# A nanobody against a bacterial growth inhibitor

The starting design was a 123-residue nanobody that had no well-defined position on its target, a growth inhibitor from bacteria. All structures and binding effects described here were computed, and only experiments could confirm them.

Target sequence: MTSITIYDAGDLVLVAFPHTVGTVATYRPALVIVDNGDSDVLLARVTTQIHQSPYDILISDWRGAGLLAPSVLRLHKLATLEKSLVRRRLGSLQRIDRSSVSEAFGRMLGNW

Starting nanobody: QVQLQESGGGLVQAGGSLRLSCAASGRTSSLEAMGWFRQAPGKEREFVTAILLGIGNTNYADSVKGRFTISRDNAKNTAYLQMNSLKPEDTAVYYCAGGASDYYRDPEFINYWGQGTQVTVSS

Structure prediction before any mutation:
Amino acid sequence: MTSITIYDAGDLVLVAFPHTVGTVATYRPALVIVDNGDSDVLLARVTTQIHQSPYDILISDWRGAGLLAPSVLRLHKLATLEKSLVRRRLGSLQRIDRSSVSEAFGRMLGNW
Amino acid sequence: QVQLQESGGGLVQAGGSLRLSCAASGRTSSLEAMGWFRQAPGKEREFVTAILLGIGNTNYADSVKGRFTISRDNAKNTAYLQMNSLKPEDTAVYYCAGGASDYYRDPEFINYWGQGTQVTVSS
């Protein structure tokens, strides 16, 4: 019997991101934006590099989220990837950081 | 591609010290972390330490905390591992590792490996 894992919005996952050159993947944390129940998941990039663009969010409670270091959510770096590329669930964003994400998406769509 | 080159290994008596270096070259702008794993004969490769190149945060295996110190020089794309109070149990091949981050201590998730340098600690 085979089952498909369902992720919740706000989950942090470890993902094998494919490169545009070759088949070697880079393993990175990512934020689940939405899982609509099919075989794909919409993700936003997570990095430990310093970025300060308008849609970069410094995670306030990275320990509570299951991350190992201060990290940045890059909400304008979105990708839809197959769930087979998700290697494990790390944790979930805490309320304060979820609020920051919601506000940032609101600003992004306000210029639509 | 990123190339990693270790140096500084050797033979040392228990209680002694060694300093390992790992120089990164090639497309180093994609590196977020550098660190070391080690492999003793008959054992699996295990995490030793890593440093995040952007913010400088460090992470250590419990077995080396207080004895080993990792640092980096971003201008030279080089990480350093100062190993003090060495024990015979530290004898292993030490591999420089590089990739996205040190969040996951599983060698399966490391993108780039050095060729390894032998550290032997005699009693």
């Amino acid at each position: 019997m085979t089952s498909i894992t369902i992720y919740d919005a706000g989950d942090l996952v470890l993902v094998a991101f494919p490169h545009t050159v070759g088949t070697v993947a880079t393993y990175r944390p990512a934020l689940v934006i939405v899982d609509n129940g099919d075989s794909d998941v919409l993700l936003a990039r997570v990095t430990t590099q310093i970025h300060q663009s308008p849609y970069d969010i410094l995670i306030s409670d990275w320990r509570g989220a299951g991350l190992l270091a201060p990290s940045v959510l890059r909400l304008h770096k979105l990708a839809t990837l197959e769930k087979s590329l998700v290697r494990r669930r790390l944790g979930s964003l805490q309320r304060i950081d979820r609020s920051s994400v919601s506000e940032a998406f609101g600003r992004m769509l306000g210029n639509w | 591609q990123v190339q990693l080159q270790e140096s500084g290994g050797g033979l040392v008596q228990a209680g002694g010290s060694l300093r390992l270096s790992c120089a990164a070259s090639g497309r180093t702008s994609s590196l977020e972390a550098m660190g070391w794993f080690r492999q003793a004969p008959g054992k699996e490769r295990e995490f030793v330490t890593a440093i995040l190149l952007g913010i400088g945060n460090t992470n250590y295996a419990d077995s080396v905390k207080g004895r080993f110190t990792i640092s980096r020089d971003n201008a030279k794309n080089t990480a350093y591992l100062q190993m003090n109070s060495l024990k015979p149990e530290d004898t292993a091949v030490y591999y420089c590792a590089g990739g996205a981050s040190d969040y996951y201590r599983d060698p399966e998730f490391i993108n780039y490996w050095g060729q390894g340098t032998q550290v032997t600690v005699s009693s």

Residues are numbered sequentially along each chain, not by an antibody scheme. Each variant was made from the incumbent, the best design so far, and compared with it.

## The three binding loops

The first variant paired I55L in CDR2 with E108Y in CDR3 and was predicted to bind more loosely than the starting design. It reshaped an aliphatic side chain and traded an acid for an aromatic ring. Neither design could be placed reliably, so no contact explained the difference.

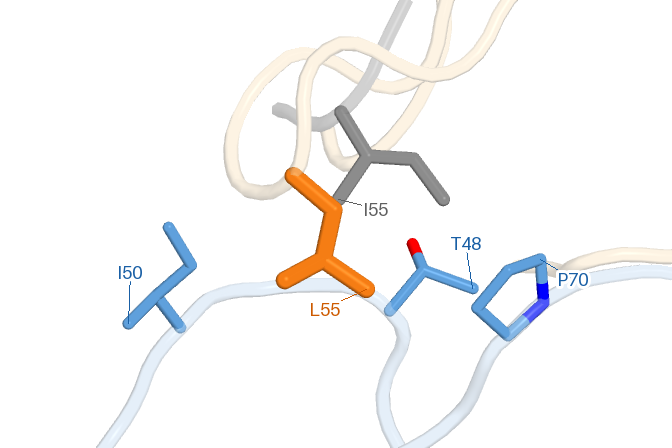
I55L is shown near target T48, I50 and P70, with the old side chain gray, the new one orange and target residues blue. In every panel, a dashed line is a polar contact in that particular model; the text counts only contacts that most of the models share.

Together, the E32Y, N57S and N111D changes hurt predicted binding. They removed a charge from CDR1, shortened a polar side chain in CDR2 and added a charge to CDR3, leaving the binder's position just as uncertain.

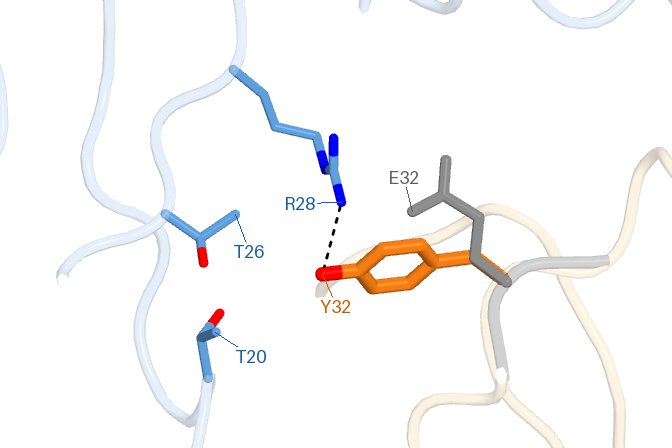
E32Y is shown near target T20, T26 and R28, with the old binder laid onto the new pose.

The binder bearing S30R and N111A was modelled to engage the target less tightly than the incumbent. CDR1 gained a long cation and CDR3 lost an amide, again without a dependable interface to interpret.

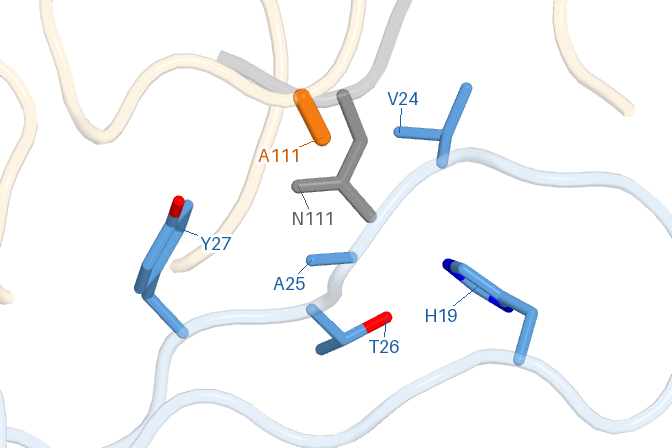
N111A is shown near target H19, V24, A25, T26 and Y27.

The variant with L31W and Y104T was expected to bind less tightly than the incumbent. Adding an aromatic side chain to CDR1 while removing one from CDR3 did not settle the binder, and the starting design remained the incumbent.

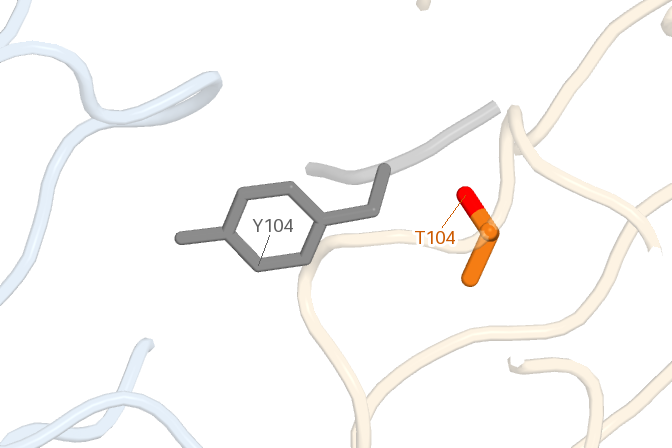
Y104T is shown with the old binder laid onto the new pose and no target residue close enough to draw.

## CDR2, CDR3 and the target's arginines

Combining N57F, A100D and D106E strengthened the predicted interaction, and all three changes were carried forward. The binder now had a defined position. In CDR2, F57 lay against target W62, A69 and P70, a nonpolar patch suited to a phenyl ring. In CDR3, D100 made a backbone hydrogen bond to target R28, and E106 formed a salt bridge with target R88. Because the changes came together, this comparison could not divide the credit.

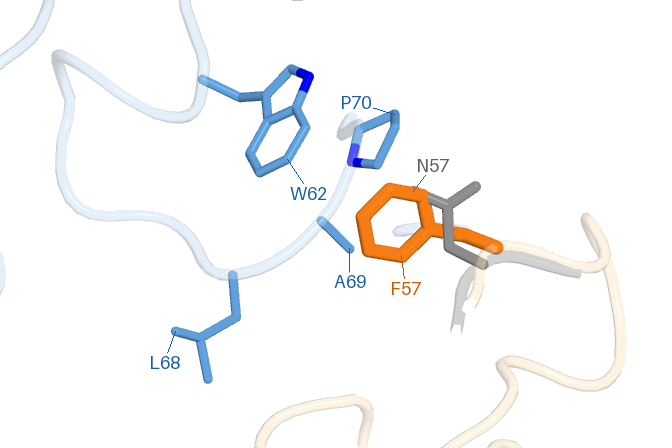
N57F is shown with target W62, L68, A69 and P70.

For the D102K variant, computed affinity declined sharply. In the incumbent, D102 of CDR3 rested against target T48 and hydrogen-bonded to it; with lysine, the binder could no longer be placed reliably. Lysine is longer, cannot accept a hydrogen bond and would bring positive charge near target R28, any of which could have contributed.

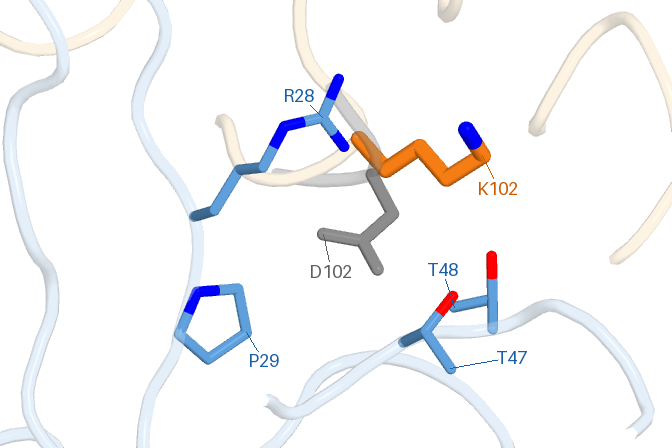
D102K is shown with target R28, P29, T47 and T48.

With I55L, D100W and D102Q, the binder was predicted to hold the target more loosely. The pose shifted, and binder residue 55 moved from target T48 to I50 and P70. Binder W100 lay against target T26 and R28 without the earlier backbone hydrogen bond, while Q102 gave up target T48 and only grazed L68.

Elsewhere, binder E32 gained contacts with target T48 and Q49, and binder L52 with target A69. Target L68, however, lost its backbone hydrogen bond from binder Y104 and its packing with binder R105. The new contacts apparently did not repay the losses.

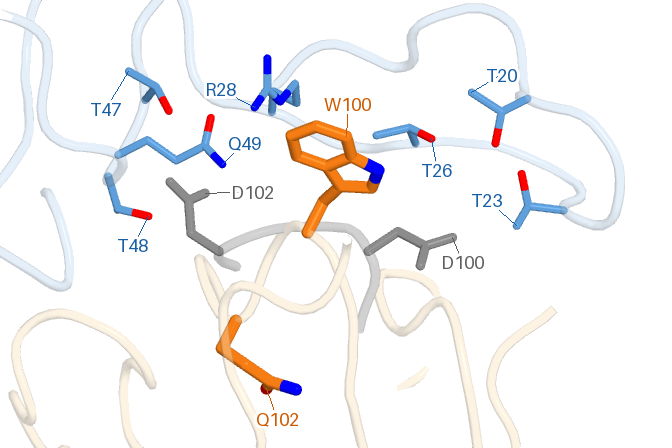
D102Q and D100W are shown with target T20, T23, T26, R28, T47, T48 and Q49.

The E32Y, D100L and F109E changes together hurt modelled binding. Binder Y32 could not keep the salt bridge from E32 to target R28, and L100 lost the backbone hydrogen bond to the same arginine. Binder F109 had lain against target L14, Y27 and R88. E109 still met the first two and formed a salt bridge with R88, but binder E106 lost its own bridge there.

The new acid thus seemed merely to displace another while putting charge beside nonpolar side chains. Binder N59 and N111 gained hydrogen bonds to the target backbone, and binder Y104 lost one.

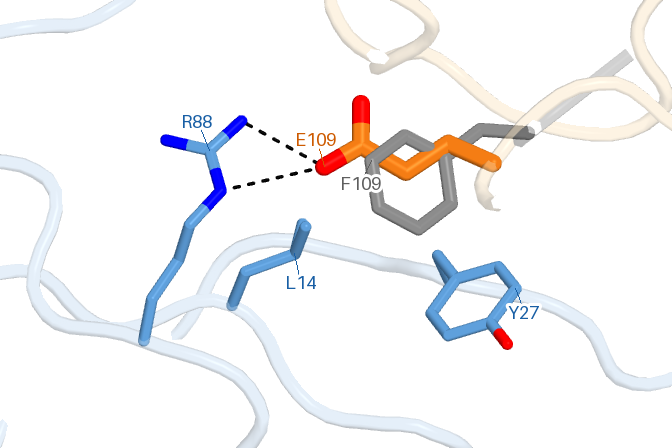
F109E is shown with target L14, Y27 and R88.

## Around target L68 and L14

The binder bearing N59F was predicted to engage the target less tightly than the incumbent. In CDR2, N59 had only brushed target L68, whereas F59 packed against it. Binder N111 gained a hydrogen bond to the backbone of target A25, but binder Y104 lost its bond to the backbone of L68. The ring may have disturbed a contact worth more than the added packing.

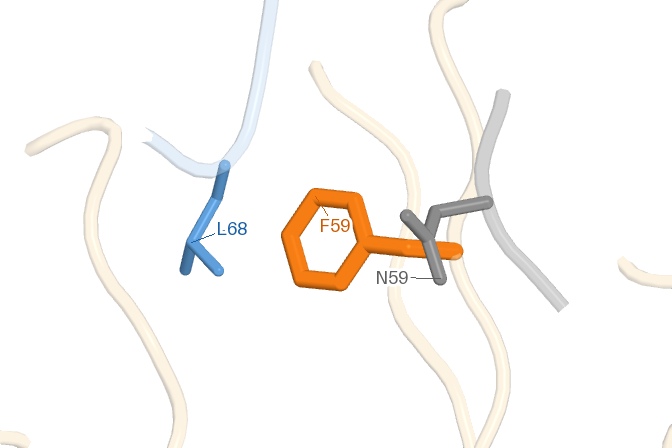
N59F is shown beside target L68.

The R105N variant was expected to bind more tightly, and it became the incumbent. This CDR3 residue leaned on target L68 both before and after, so the contacts did not explain the gain. A compact, neutral amide may have been cheaper to hold beside leucine than a long, flexible cation.

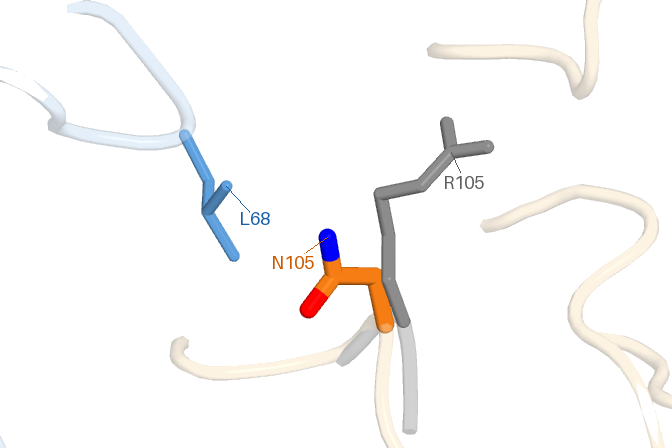
R105N is shown beside target L68.

Pairing Y103M with N111W greatly weakened the computed interaction and left the binder without a reliable position. Binder Y103 had nestled among target L14, L68 and L90, while N111 had only skimmed target V24 and A25. Methionine may have filled the leucine cluster poorly, or tryptophan may have been too bulky for the target loop; the two effects were not separated.

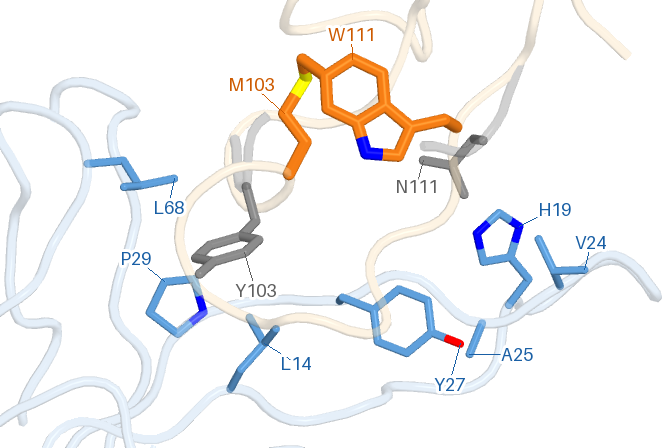
Y103M and N111W are shown with target L14, H19, V24, A25, Y27, P29 and L68, with the variant laid onto the earlier design's pose.

For the F109M variant, predicted affinity declined. Methionine kept the contacts with target L14 and Y27 but lost the packing against R88, although binder Y103 gained a hydrogen bond to that arginine. A flat ring probably spanned this mixed nonpolar and cationic surface better than a flexible chain did.

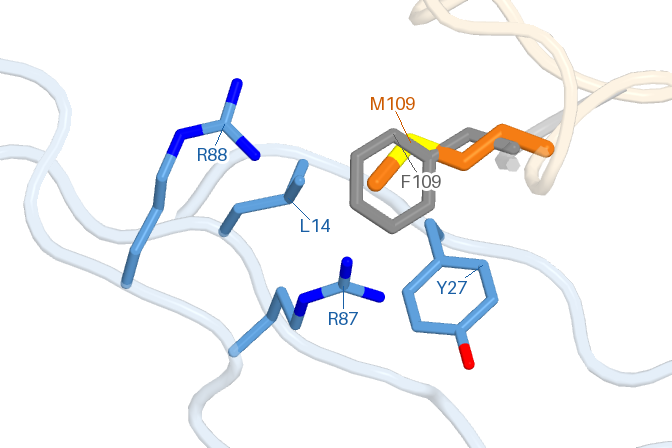
F109M is shown with target L14, Y27, R87 and R88.

## The patch at target W62, A69 and P70

With F57I and N105F, the binder was predicted to hold the target far more loosely. Binder F57 had covered this patch and N105 had rested on target L68, but the variant had no dependable pose. Branched isoleucine may have replaced the ring poorly, or F105 may have crowded its neighbors.

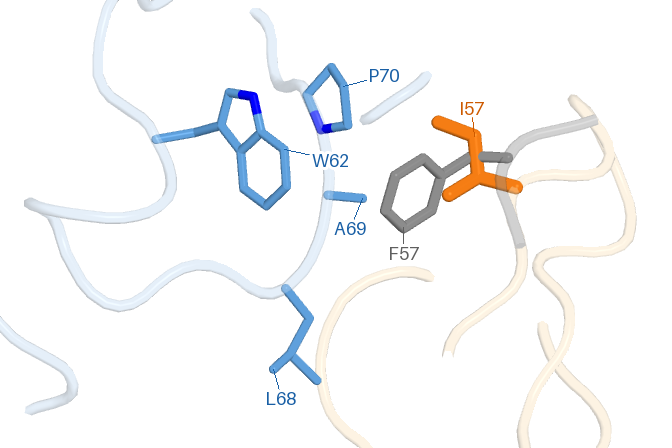
F57I is shown with target W62, L68, A69 and P70.

The F57S change hurt predicted binding. Serine lost target W62 and scarcely reached A69 and P70, and a new hydrogen bond from binder N59 to the backbone of target L68 did not compensate. As a single change, it isolated the value of F57, which probably lay in its broad nonpolar face.

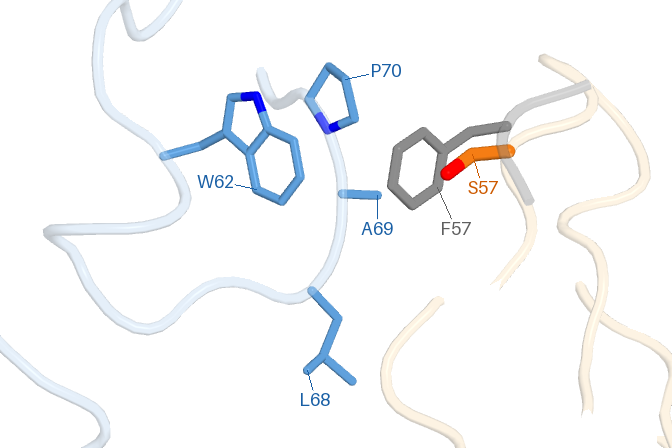
F57S is shown with target W62, L68, A69 and P70.

## Along CDR3

The binder bearing G99N and D100E was modelled to engage the target far more tightly, and it became the incumbent. E100 kept the backbone hydrogen bond to target R28 and added a hydrogen bond to target T26, plausibly through the reach of its extra methylene. Binder N111 also gained a bond to the backbone of target V24. Binder residue 99 made no steady target contact in either form, but replacing glycine could have stiffened the loop, so neither change could take sole credit.

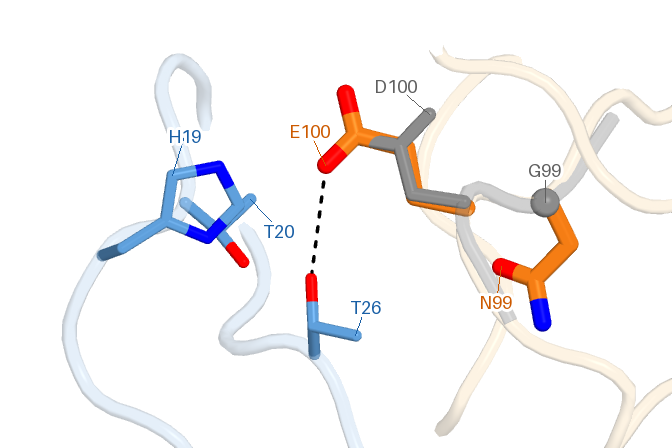
D100E and G99N are shown with target H19, T20 and T26.

The variant with N105D and I110P was expected to bind far less tightly than the incumbent. Locally little changed: D105 still lay against target L68, and P110 lost only a glancing contact with target V24. Farther away, binder E100 and Y104 lost their hydrogen bonds to target T26 and L68, and binder F109 came off target R88. New bonds from binder N59 and Y103 did not make up the difference. Proline may have distorted CDR3, although a charge beside target L68 could also have been costly.

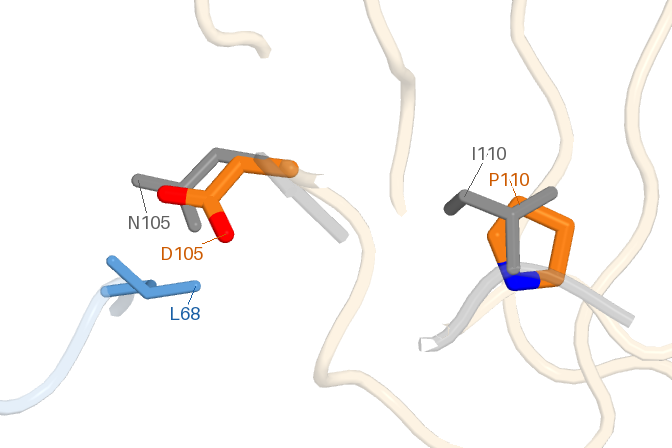
N105D and I110P are shown with target L68.

## What the target asks of a binder

The best design overall was the variant that introduced G99N and D100E. Relative to the start it carried N57F, G99N, A100E, R105N and D106E, and it was predicted to bind far better, through a confidently modelled interface.

Final nanobody: QVQLQESGGGLVQAGGSLRLSCAASGRTSSLEAMGWFRQAPGKEREFVTAILLGIGFTNYADSVKGRFTISRDNAKNTAYLQMNSLKPEDTAVYYCAGNESDYYNEPEFINYWGQGTQVTVSS

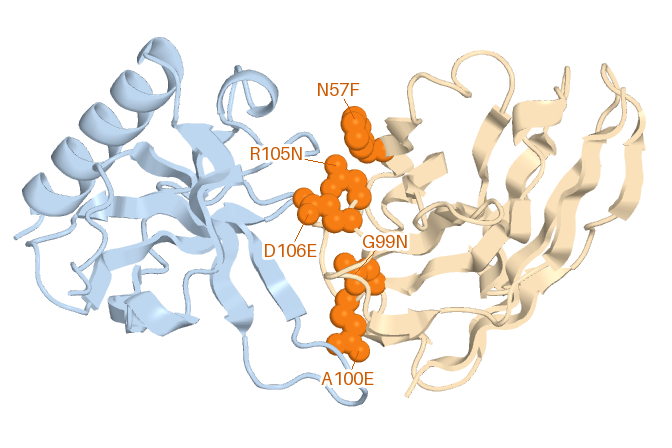
The whole final complex is shown with the target pale blue, the binder pale orange and the side chains that differ from the start as orange spheres.

The predictions favored aromatic rings on the target's nonpolar patches: binder F57 on target W62, A69 and P70, and binder F109 on target L14, Y27, R87 and R88. Single changes supported both. Less direct evidence supported binder Y103 among the target's leucines, and the hydrogen bond from binder Y104 to the backbone of target L68.

They also favored acids at the polar sites. Binder E32, E106 and E108 paired with target R28, R88 and R87, respectively, while binder E100 and D102 hydrogen-bonded to target T26 and T48. Within the binder, glutamate at 100 was favored in company with N99, and neutral asparagine fared best at 105.

The predictions argued against lysine at binder position 102, phenylalanine at 59 and loss of the rings at 57 or 109. More tentatively, they disfavored large nonpolar side chains at 100, 105 or 111 and proline at 110. Added contacts were generally favored only when the existing ones survived.